Side-chain swaps in an antibody Fv against FliJ

The site on the flagellar export protein FliJ from Aliiroseovarius poses a problem of mixed chemistry. Its helices present aliphatic side chains and a methionine close to several charged groups, so a binder has to cover greasy surface without burying charges that have no partner.

Target sequence: MKKQLQQLGEVSNMILDLKLADLQTVAQQIGALQAENQKVRRDQERRVHELGQTEMPDLAQYAGQDERWNAWVQTKIKARNIELAKLSAEREDRMAAARTAMGRAEVIKSLLKKKSI

Starting Fv: VH: DVQLQESGPSLVKPSQTLSLTCSVTGDSITRKYWSWIRKFPGNRLEYMGYVSYVGLSYYNPSLKSRISITRDTSKNQYYLDLNSVTTEDTATYYCANDDGDYWGQGTLVTVSA VL: DIVLTQSPATLSVTPGNSVSLSCRASQSIRLALHWYQQKSHESPRLLIKYALLRVSGIPSRFRGRGRGTRFRLSINSVETEDFGMYFCQQVLRQNHTFGGGTKLEIK

A model of the two together, with the target as the first chain:
């Protein structure tokens, strides 16, 4: 009885640790993609500032190259936002799994404490 | 009552792509992680990778970039594509949920000229 | 990658006797080890989850023990239906590697 409950406690804690590690992995992936989008937005802001400070002999040609670059950037941001939505859904599922594992671990911990008292 | 069944060709020529389908009944493929495992002659098992319930995949590094595991949630199916096969890829291929509770019956794929 | 080493490669036993199968991990995997049975022409069958938890429907003569890097599967009073291959699998890291297997055969 007590030995079986202790084993169940050990396994439930290990399952919780695995679910939390899975959650941390997804959170790190989300952070990385958000940082990439932020970097691109900062690069866009820098290019706009640099253009406004430059007197150029062929501004029309430069503006056309910048327009193509911005279109490419928006395509990349859209692709990352799609992946971020997928990762956000996964994070919610992993959060639910972690809450369930935590609840089970806490129940077993409470039972072990009750038996010792 | 979850059931898995592998389907695809039993003979593939070297350098071609091996493509297999796992059909899942009794549960939605969006509710579990799904994996591919293969058994070589000589009874050695190799974990190939998984697709998560949100469609993200993991691959065994030994298979490098020649493996792809994808899914189609509307068909409740997931897939294995293994590129540039050699005779060393001859094995029985299993689909399974990644927890190991449910396995397909396995399909033997022979890679031969 | 985590390497699992199963021993012995082959184990001959007379039905009614008990056996113990070994699985060693190259680094600690805590309790993250599964045990499978595979009979000829069948798919693998999950016996033990997380080193210790017998799967529903698995006979009580199967018992898992161990943690860290050393794991054992015990089969008390082996029955004729128990002969076949046995595999361990680690599930701590994403590459859920298998051991090389132990063949349990009739003596």
């Amino acid at each position: 009885m007590k030995k079986q409950l202790q084993q169940l406690g050990e396994v439930s804690n290990m399952i919780l640790d695995l679910k939390l590690a899975d959650l941390q992995t997804v959170a790190q992936q989300i952070g990385a993609l958000q940082a990439e989008n932020q970097k691109v937005r900062r690069d866009q802001e820098r290019r706009v500032h640099e253009l406004g400070q430059t007197e150029m002999p062929d501004l029309a040609q430069y503006a056309g190259q910048d327009e193509r670059w911005n279109a490419w950037v928006q395509t990349k941001i859209k692709a990352r936002n799609i992946e971020l939505a997928k990762l956000s859904a996964e994070r919610e599922d992993r959060m639910a799994a972690a809450r369930t594992a935590m609840g089970r671990a806490e129940v077993i911990k409470s039972l072990l404490k009750k038996k010792s008292i | 009552d979850v059931q898995l069944q592998e389907s695809g060709p039993s003979l593939v020529k070297p350098s071609q792509t091996l493509s297999l389908t796992c059909s899942v009944t009794g549960d939605s493929i969006t509710r579990k992680y799904w994996s591919w495992i293969r058994k070589f002659p000589g009874n050695r098992l190799e974990y190939m990778g998984y697709v998560s319930y949100v469609g993200l995949s993991y691959y065994n590094p030994s298979l490098k970039s020649r493996i792809s595991i994808t899914r189609d949630t509307s068909k409740n199916q997931y897939y294995l594509d293994l590129n540039s096969v050699t005779t060393e890829d001859t094995a029985t291929y299993y689909c399974a949920n990644d927890d190991g509770d449910y396995w397909g019956q396995g399909t033997l794929v022979t890679v031969s000229a | 990658d985590i390497v699992l080493t199963q021993s012995p490669a082959t184990l001959s036993v007379t039905p009614g006797n008990s056996v113990s199968l070994s699985c060693r991990a190259s680094q600690s995997i805590r309790l993250a080890l599964h045990w499978y049975q595979q009979k000829s022409h069948e798919s693998p069958r999950l016996l033990i989850k997380y080193a210790l938890l017998r799967v529903s429907g698995i006979p009580s003569r199967f018992r898992g023990r161990g943690r860290g890097t050393r794991f054992r599967l015990s089969i008390n009073s082996v029955e004729t239906e128990d002969f076949g291959m046995y595999f361990c699998q680690q599930v701590l890291r994403q590459n859920h590697t298998f051991g090389g297997g132990t063949k349990l055969e009739i003596k």

Residues are numbered sequentially along each chain, not by an antibody convention. All structures here are computational predictions, and each outcome is calculated from the modelled interface rather than measured.

At the start, the light chain lies against the target from Gln7 to Asp17, while the heavy chain meets the stretch from Leu87 to Arg94. Each candidate carries one swap and is compared with the baseline, the best design up to that point.

1. Heavy-chain p.Tyr33Asn, in CDR-H1, leaves predicted affinity about the same. The tyrosine hydrogen-bonds to target Glu90 and Arg94, whereas the shorter asparagine makes no lasting contact. Those bonds apparently add little net stability, perhaps because water serves the charged groups nearly as well. The baseline keeps tyrosine.

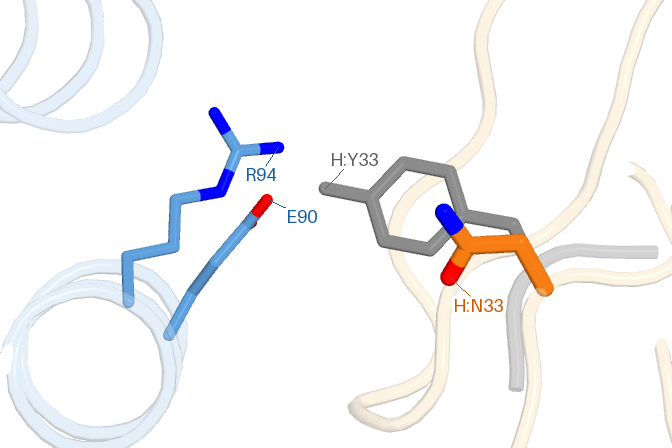
Heavy-chain p.Tyr33Asn near target Glu90 and Arg94, with the old side chain in gray, the new one in orange and target residues in blue. Here and below, any dashes link polar atoms that lie close in one sampled model; some don't hold up in repeat predictions, and the text doesn't count them.

2. With heavy-chain p.Tyr33Trp, predicted affinity falls. The hydroxyl available to target Glu90 and Arg94 is gone, and the model cannot place this variant reliably. Since asparagine gives up the same bonds without penalty, the indole's bulk is the likelier problem. Tyrosine stays.

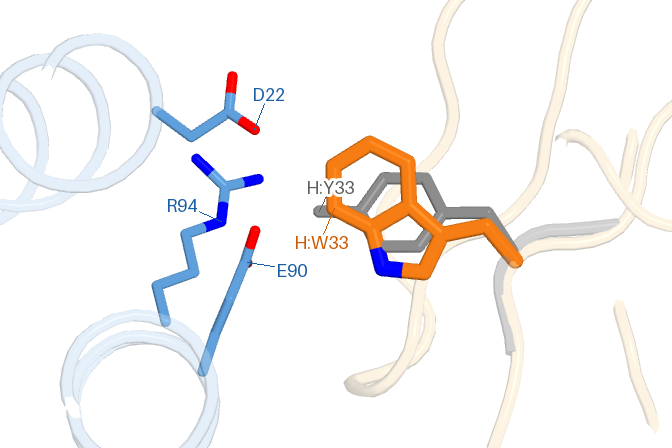
Heavy-chain p.Tyr33Trp laid onto the earlier design's pose, with target Asp22, Glu90 and Arg94.

3. Light-chain p.Leu52Glu, in CDR-L2, decreases predicted affinity. Leucine rests against target Gln7 and Val11; with glutamate, the binding arrangement becomes uncertain. A carboxylate is probably costly to desolvate beside a valine, and target Glu10 may repel it. The swap is dropped.

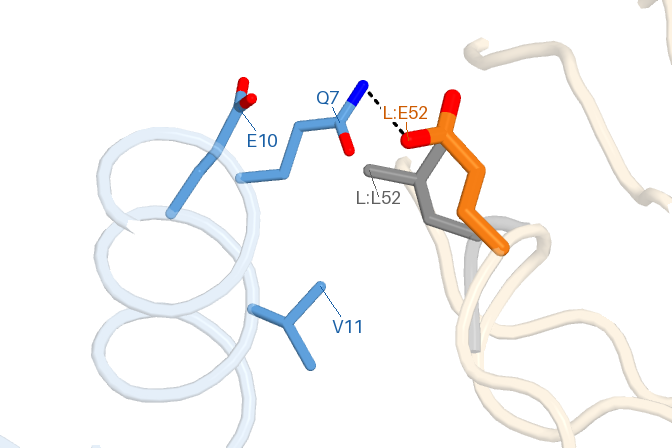
Light-chain p.Leu52Glu with target Gln7, Glu10 and Val11.

4. Light-chain p.Leu31Tyr, in CDR-L1, raises predicted affinity. Tyrosine keeps the leucine's contacts with target Glu10, Val11 and Met14 and adds a hydrogen bond to Glu10. It seems to suit this boundary, offering a ring to the nonpolar side chains and a hydroxyl to the acid. Although heavy-chain Val54 loses touch with target Ala89, this candidate becomes the baseline.

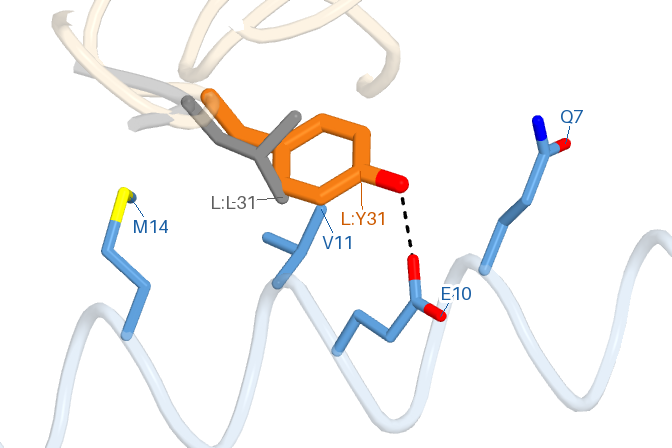
Light-chain p.Leu31Tyr with target Gln7, Glu10, Val11 and Met14.

5. Predicted affinity falls sharply with light-chain p.Leu52His. No dependable model of the complex replaces the one in which leucine contacts target Gln7 and Val11. A flat, polar imidazole is presumably a poor substitute for a branched hydrocarbon here. Leucine is retained.

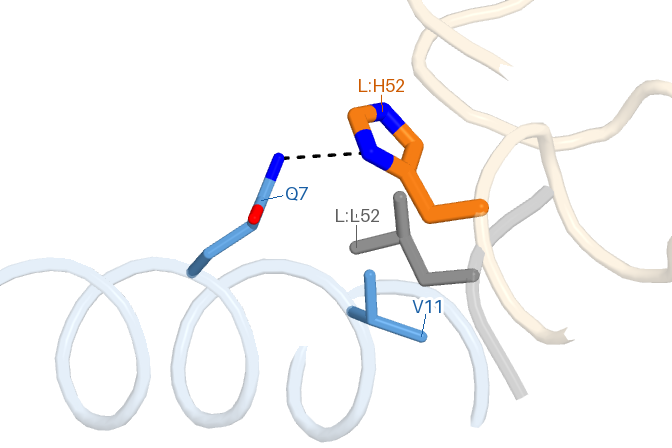
Light-chain p.Leu52His with target Gln7 and Val11.

6. Light-chain p.Leu52Arg makes the Fv much less likely to bind, by the model. Again the leucine's fit against target Gln7 and Val11 gives way to an uncertain arrangement. With an acid, a base and histidine all faring worse, the position appears to prefer nonpolar character to either charge. The baseline is unchanged.

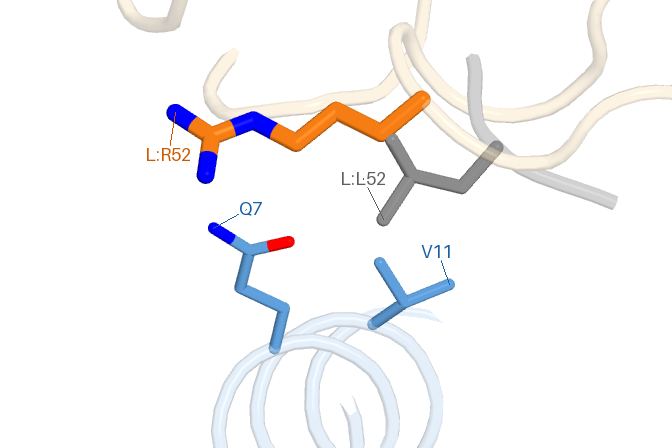
Light-chain p.Leu52Arg with target Gln7 and Val11.

7. For light-chain p.Tyr50Asn, in CDR-L2, predicted affinity decreases steeply. The tyrosine covers target Met14 and Ile15, and without it the model settles on no trustworthy placement. A small polar amide probably cannot supply the surface these hydrophobic residues need. The swap is not kept.

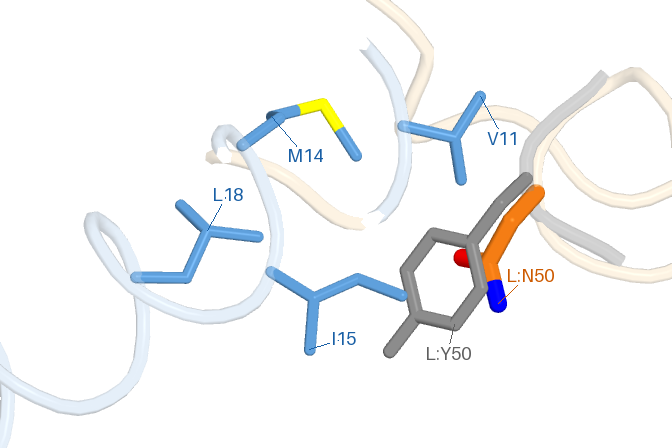
Light-chain p.Tyr50Asn laid onto the earlier design's pose, with target Val11, Met14, Ile15 and Leu18.

8. Light-chain p.Arg30Tyr, in CDR-L1, brings a large fall in predicted affinity. Arginine lies along target Met14 and forms a salt bridge with Asp17; the tyrosine variant cannot be positioned with confidence. A ring might cover methionine, but it cannot pair charges with the aspartate, which plausibly explains the loss. Arginine remains.

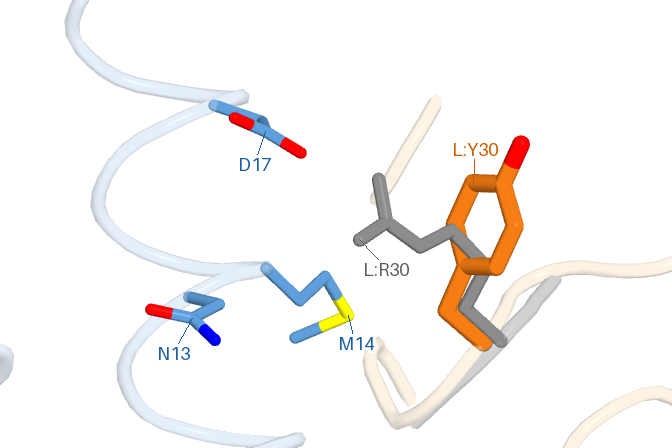
Light-chain p.Arg30Tyr laid onto the earlier design's pose, with target Asn13, Met14 and Asp17.

9. With heavy-chain p.Tyr53Arg, in CDR-H2, predicted affinity rises. The tyrosine touched target Asp93 in the starting design but has no persistent contact in the baseline, whereas arginine forms a salt bridge with that acid. The pose also shifts: heavy-chain Val54 regains target Ala89, heavy-chain Leu56 reaches target Glu90, and light-chain Tyr50 picks up target Val11 as light-chain Leu52 loses it. The gain may reflect both the charge pair and this reseating. The swap is carried forward.

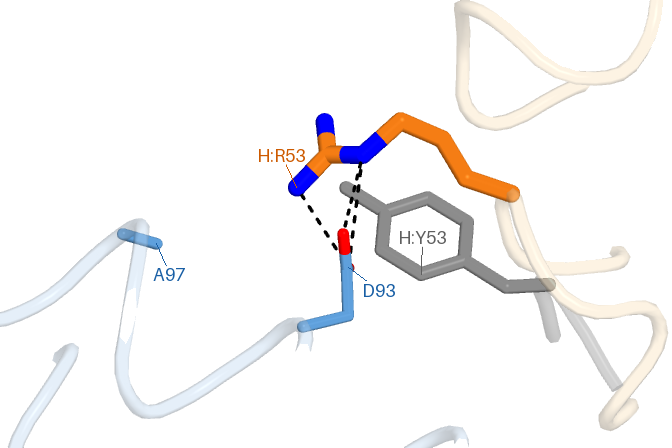
Heavy-chain p.Tyr53Arg with target Asp93 and Ala97.

10. Light-chain p.Ala32Leu, in CDR-L1, leaves the Fv far less likely to bind, by the model. Alanine sits against target Met14, and leucine yields no reliable arrangement. Light-chain Arg30, Tyr31 and Tyr50 already surround that methionine, so there may be no room for more hydrocarbon. Alanine stays.

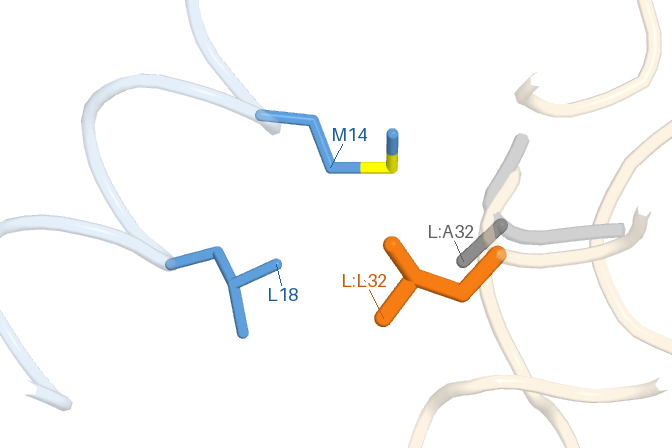
Light-chain p.Ala32Leu with target Met14 and Leu18.

11. Predicted affinity decreases with light-chain p.Tyr31Ala. The hydrogen bond to target Glu10 and the packing against Glu10 and Val11 disappear, leaving a glancing contact with Met14. Light-chain Ala32 also loses that methionine. Added packing of light-chain Arg30 against target Asp17, and of light-chain Leu53 against target Val11, evidently does not compensate. The baseline holds.

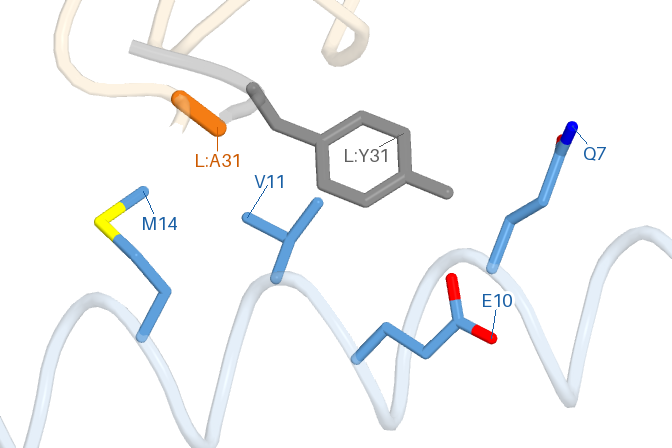
Light-chain p.Tyr31Ala with target Gln7, Glu10, Val11 and Met14.

12. Light-chain p.Tyr31Asn lowers predicted affinity. Asparagine keeps contact with target Met14 but neither bonds to Glu10 nor covers Val11. Its neighbors adjust much as with alanine, and light-chain Leu52 also trades target Gln7 for Val11. Taken with leucine and alanine, this suggests that the position rewards a large nonpolar surface and a donor with enough reach. Tyrosine is retained.

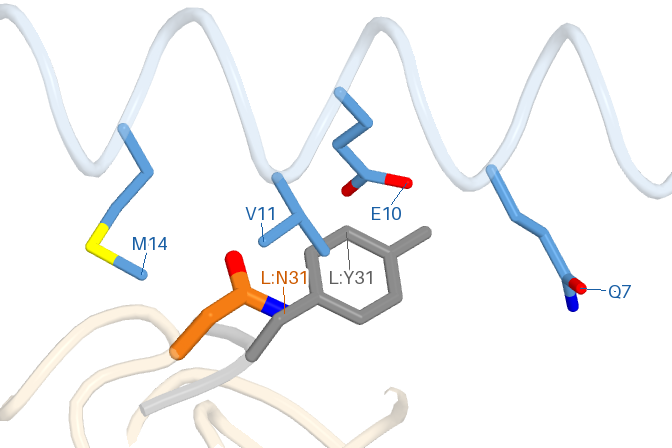
Light-chain p.Tyr31Asn with target Gln7, Glu10, Val11 and Met14.

13. Heavy-chain p.Val54Thr, in CDR-H2, increases predicted affinity. Valine leans on target Ala89 and Glu90; threonine contacts Glu90 and Asp93 and hydrogen-bonds to Glu90. The two side chains are nearly the same shape, so the benefit probably comes from putting a hydroxyl in place of a methyl beside a carboxylate. This candidate is the new baseline.

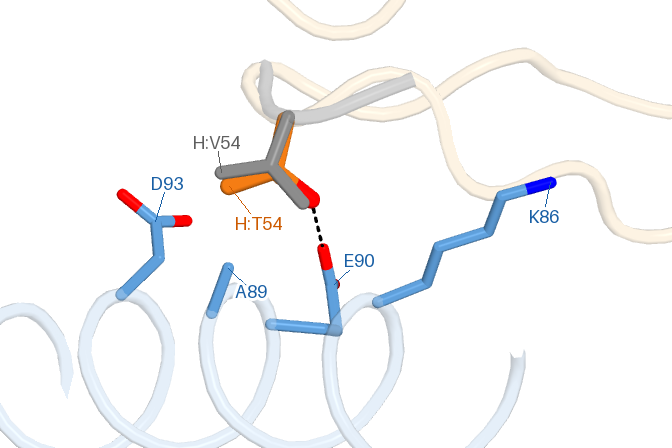
Heavy-chain p.Val54Thr with target Lys86, Ala89, Glu90 and Asp93.

14. Predicted affinity is essentially unchanged by heavy-chain p.Tyr50Val, in CDR-H2. The tyrosine only grazes target Arg94, and valine has no sustained contact, while light-chain Leu53 gains one with target Leu8. The position seems peripheral, and the baseline keeps tyrosine.

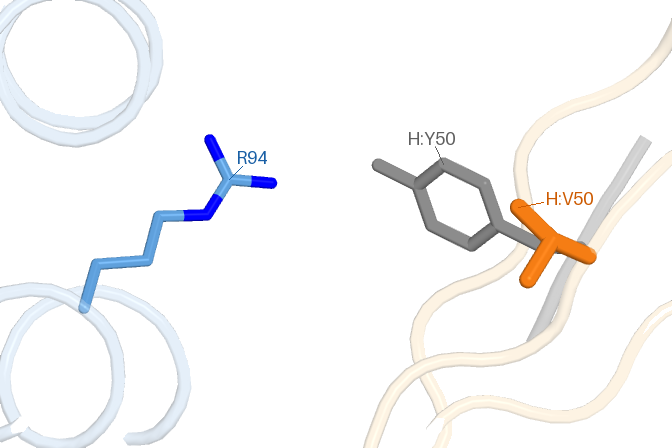
Heavy-chain p.Tyr50Val with target Arg94.

15. On making light-chain p.Tyr50Lys, predicted affinity falls a long way. The ring now spans target Val11, Met14 and Ile15, and the lysine variant has no well-defined placement. Lysine is long but narrow, and this patch offers its charge no partner. As with asparagine, losing the broad ring is the likely cause. The swap is discarded.

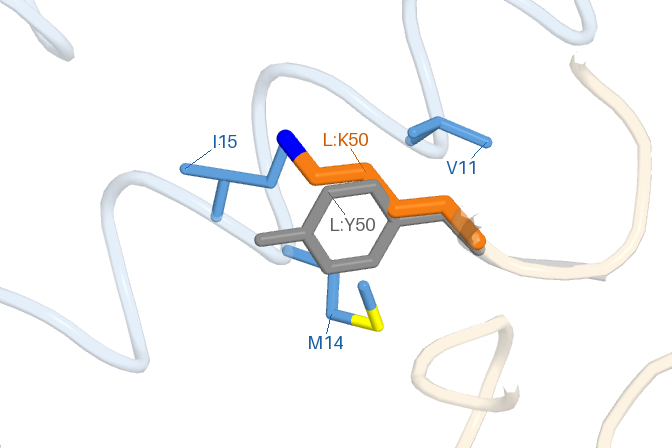
Light-chain p.Tyr50Lys laid onto the earlier design's pose, with target Val11, Met14 and Ile15.

The best design overall is candidate 13, which combines light-chain p.Leu31Tyr with heavy-chain p.Tyr53Arg and p.Val54Thr. It is far more likely to bind than the starting Fv, by the model, although confidence in its interface is only moderate.

Final Fv: VH: DVQLQESGPSLVKPSQTLSLTCSVTGDSITRKYWSWIRKFPGNRLEYMGYVSRTGLSYYNPSLKSRISITRDTSKNQYYLDLNSVTTEDTATYYCANDDGDYWGQGTLVTVSA VL: DIVLTQSPATLSVTPGNSVSLSCRASQSIRYALHWYQQKSHESPRLLIKYALLRVSGIPSRFRGRGRGTRFRLSINSVETEDFGMYFCQQVLRQNHTFGGGTKLEIK

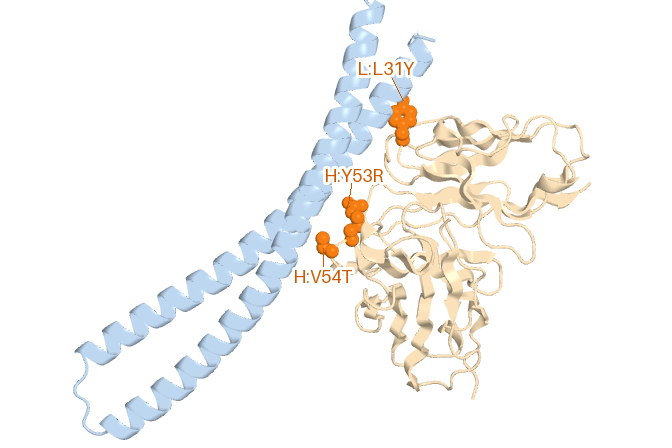
The whole final complex, with the target in pale blue, the binder in pale orange and side chains that differ from the start as orange spheres.

The predictions favor close nonpolar cover for target Val11, Met14 and Ile15, with partners for the flanking acids. In the light chain, that means tyrosines at 31 and 50, the former bonding to target Glu10, a small residue at 32, leucine at 52, and arginine at 30 for target Asp17. Light-chain Arg67, in the framework, also pairs with target Glu10, and light-chain Leu92 meets target Leu18, though neither is tested.

For the heavy chain, the predictions favor a positive charge at 53 for target Asp93 and a small hydroxyl-bearing residue at 54 for target Glu90. Heavy-chain Tyr33 and Ser52 also bond to that glutamate, and heavy-chain Leu56 covers target Leu87. Heavy-chain positions 33 and 50 each tolerate the smaller residue tried.

The changes the model disfavors are charged or polar replacements for light-chain Tyr50 and Leu52, loss of the charge at light-chain 30, a short side chain at light-chain 31, and added bulk at light-chain 32 or heavy-chain 33.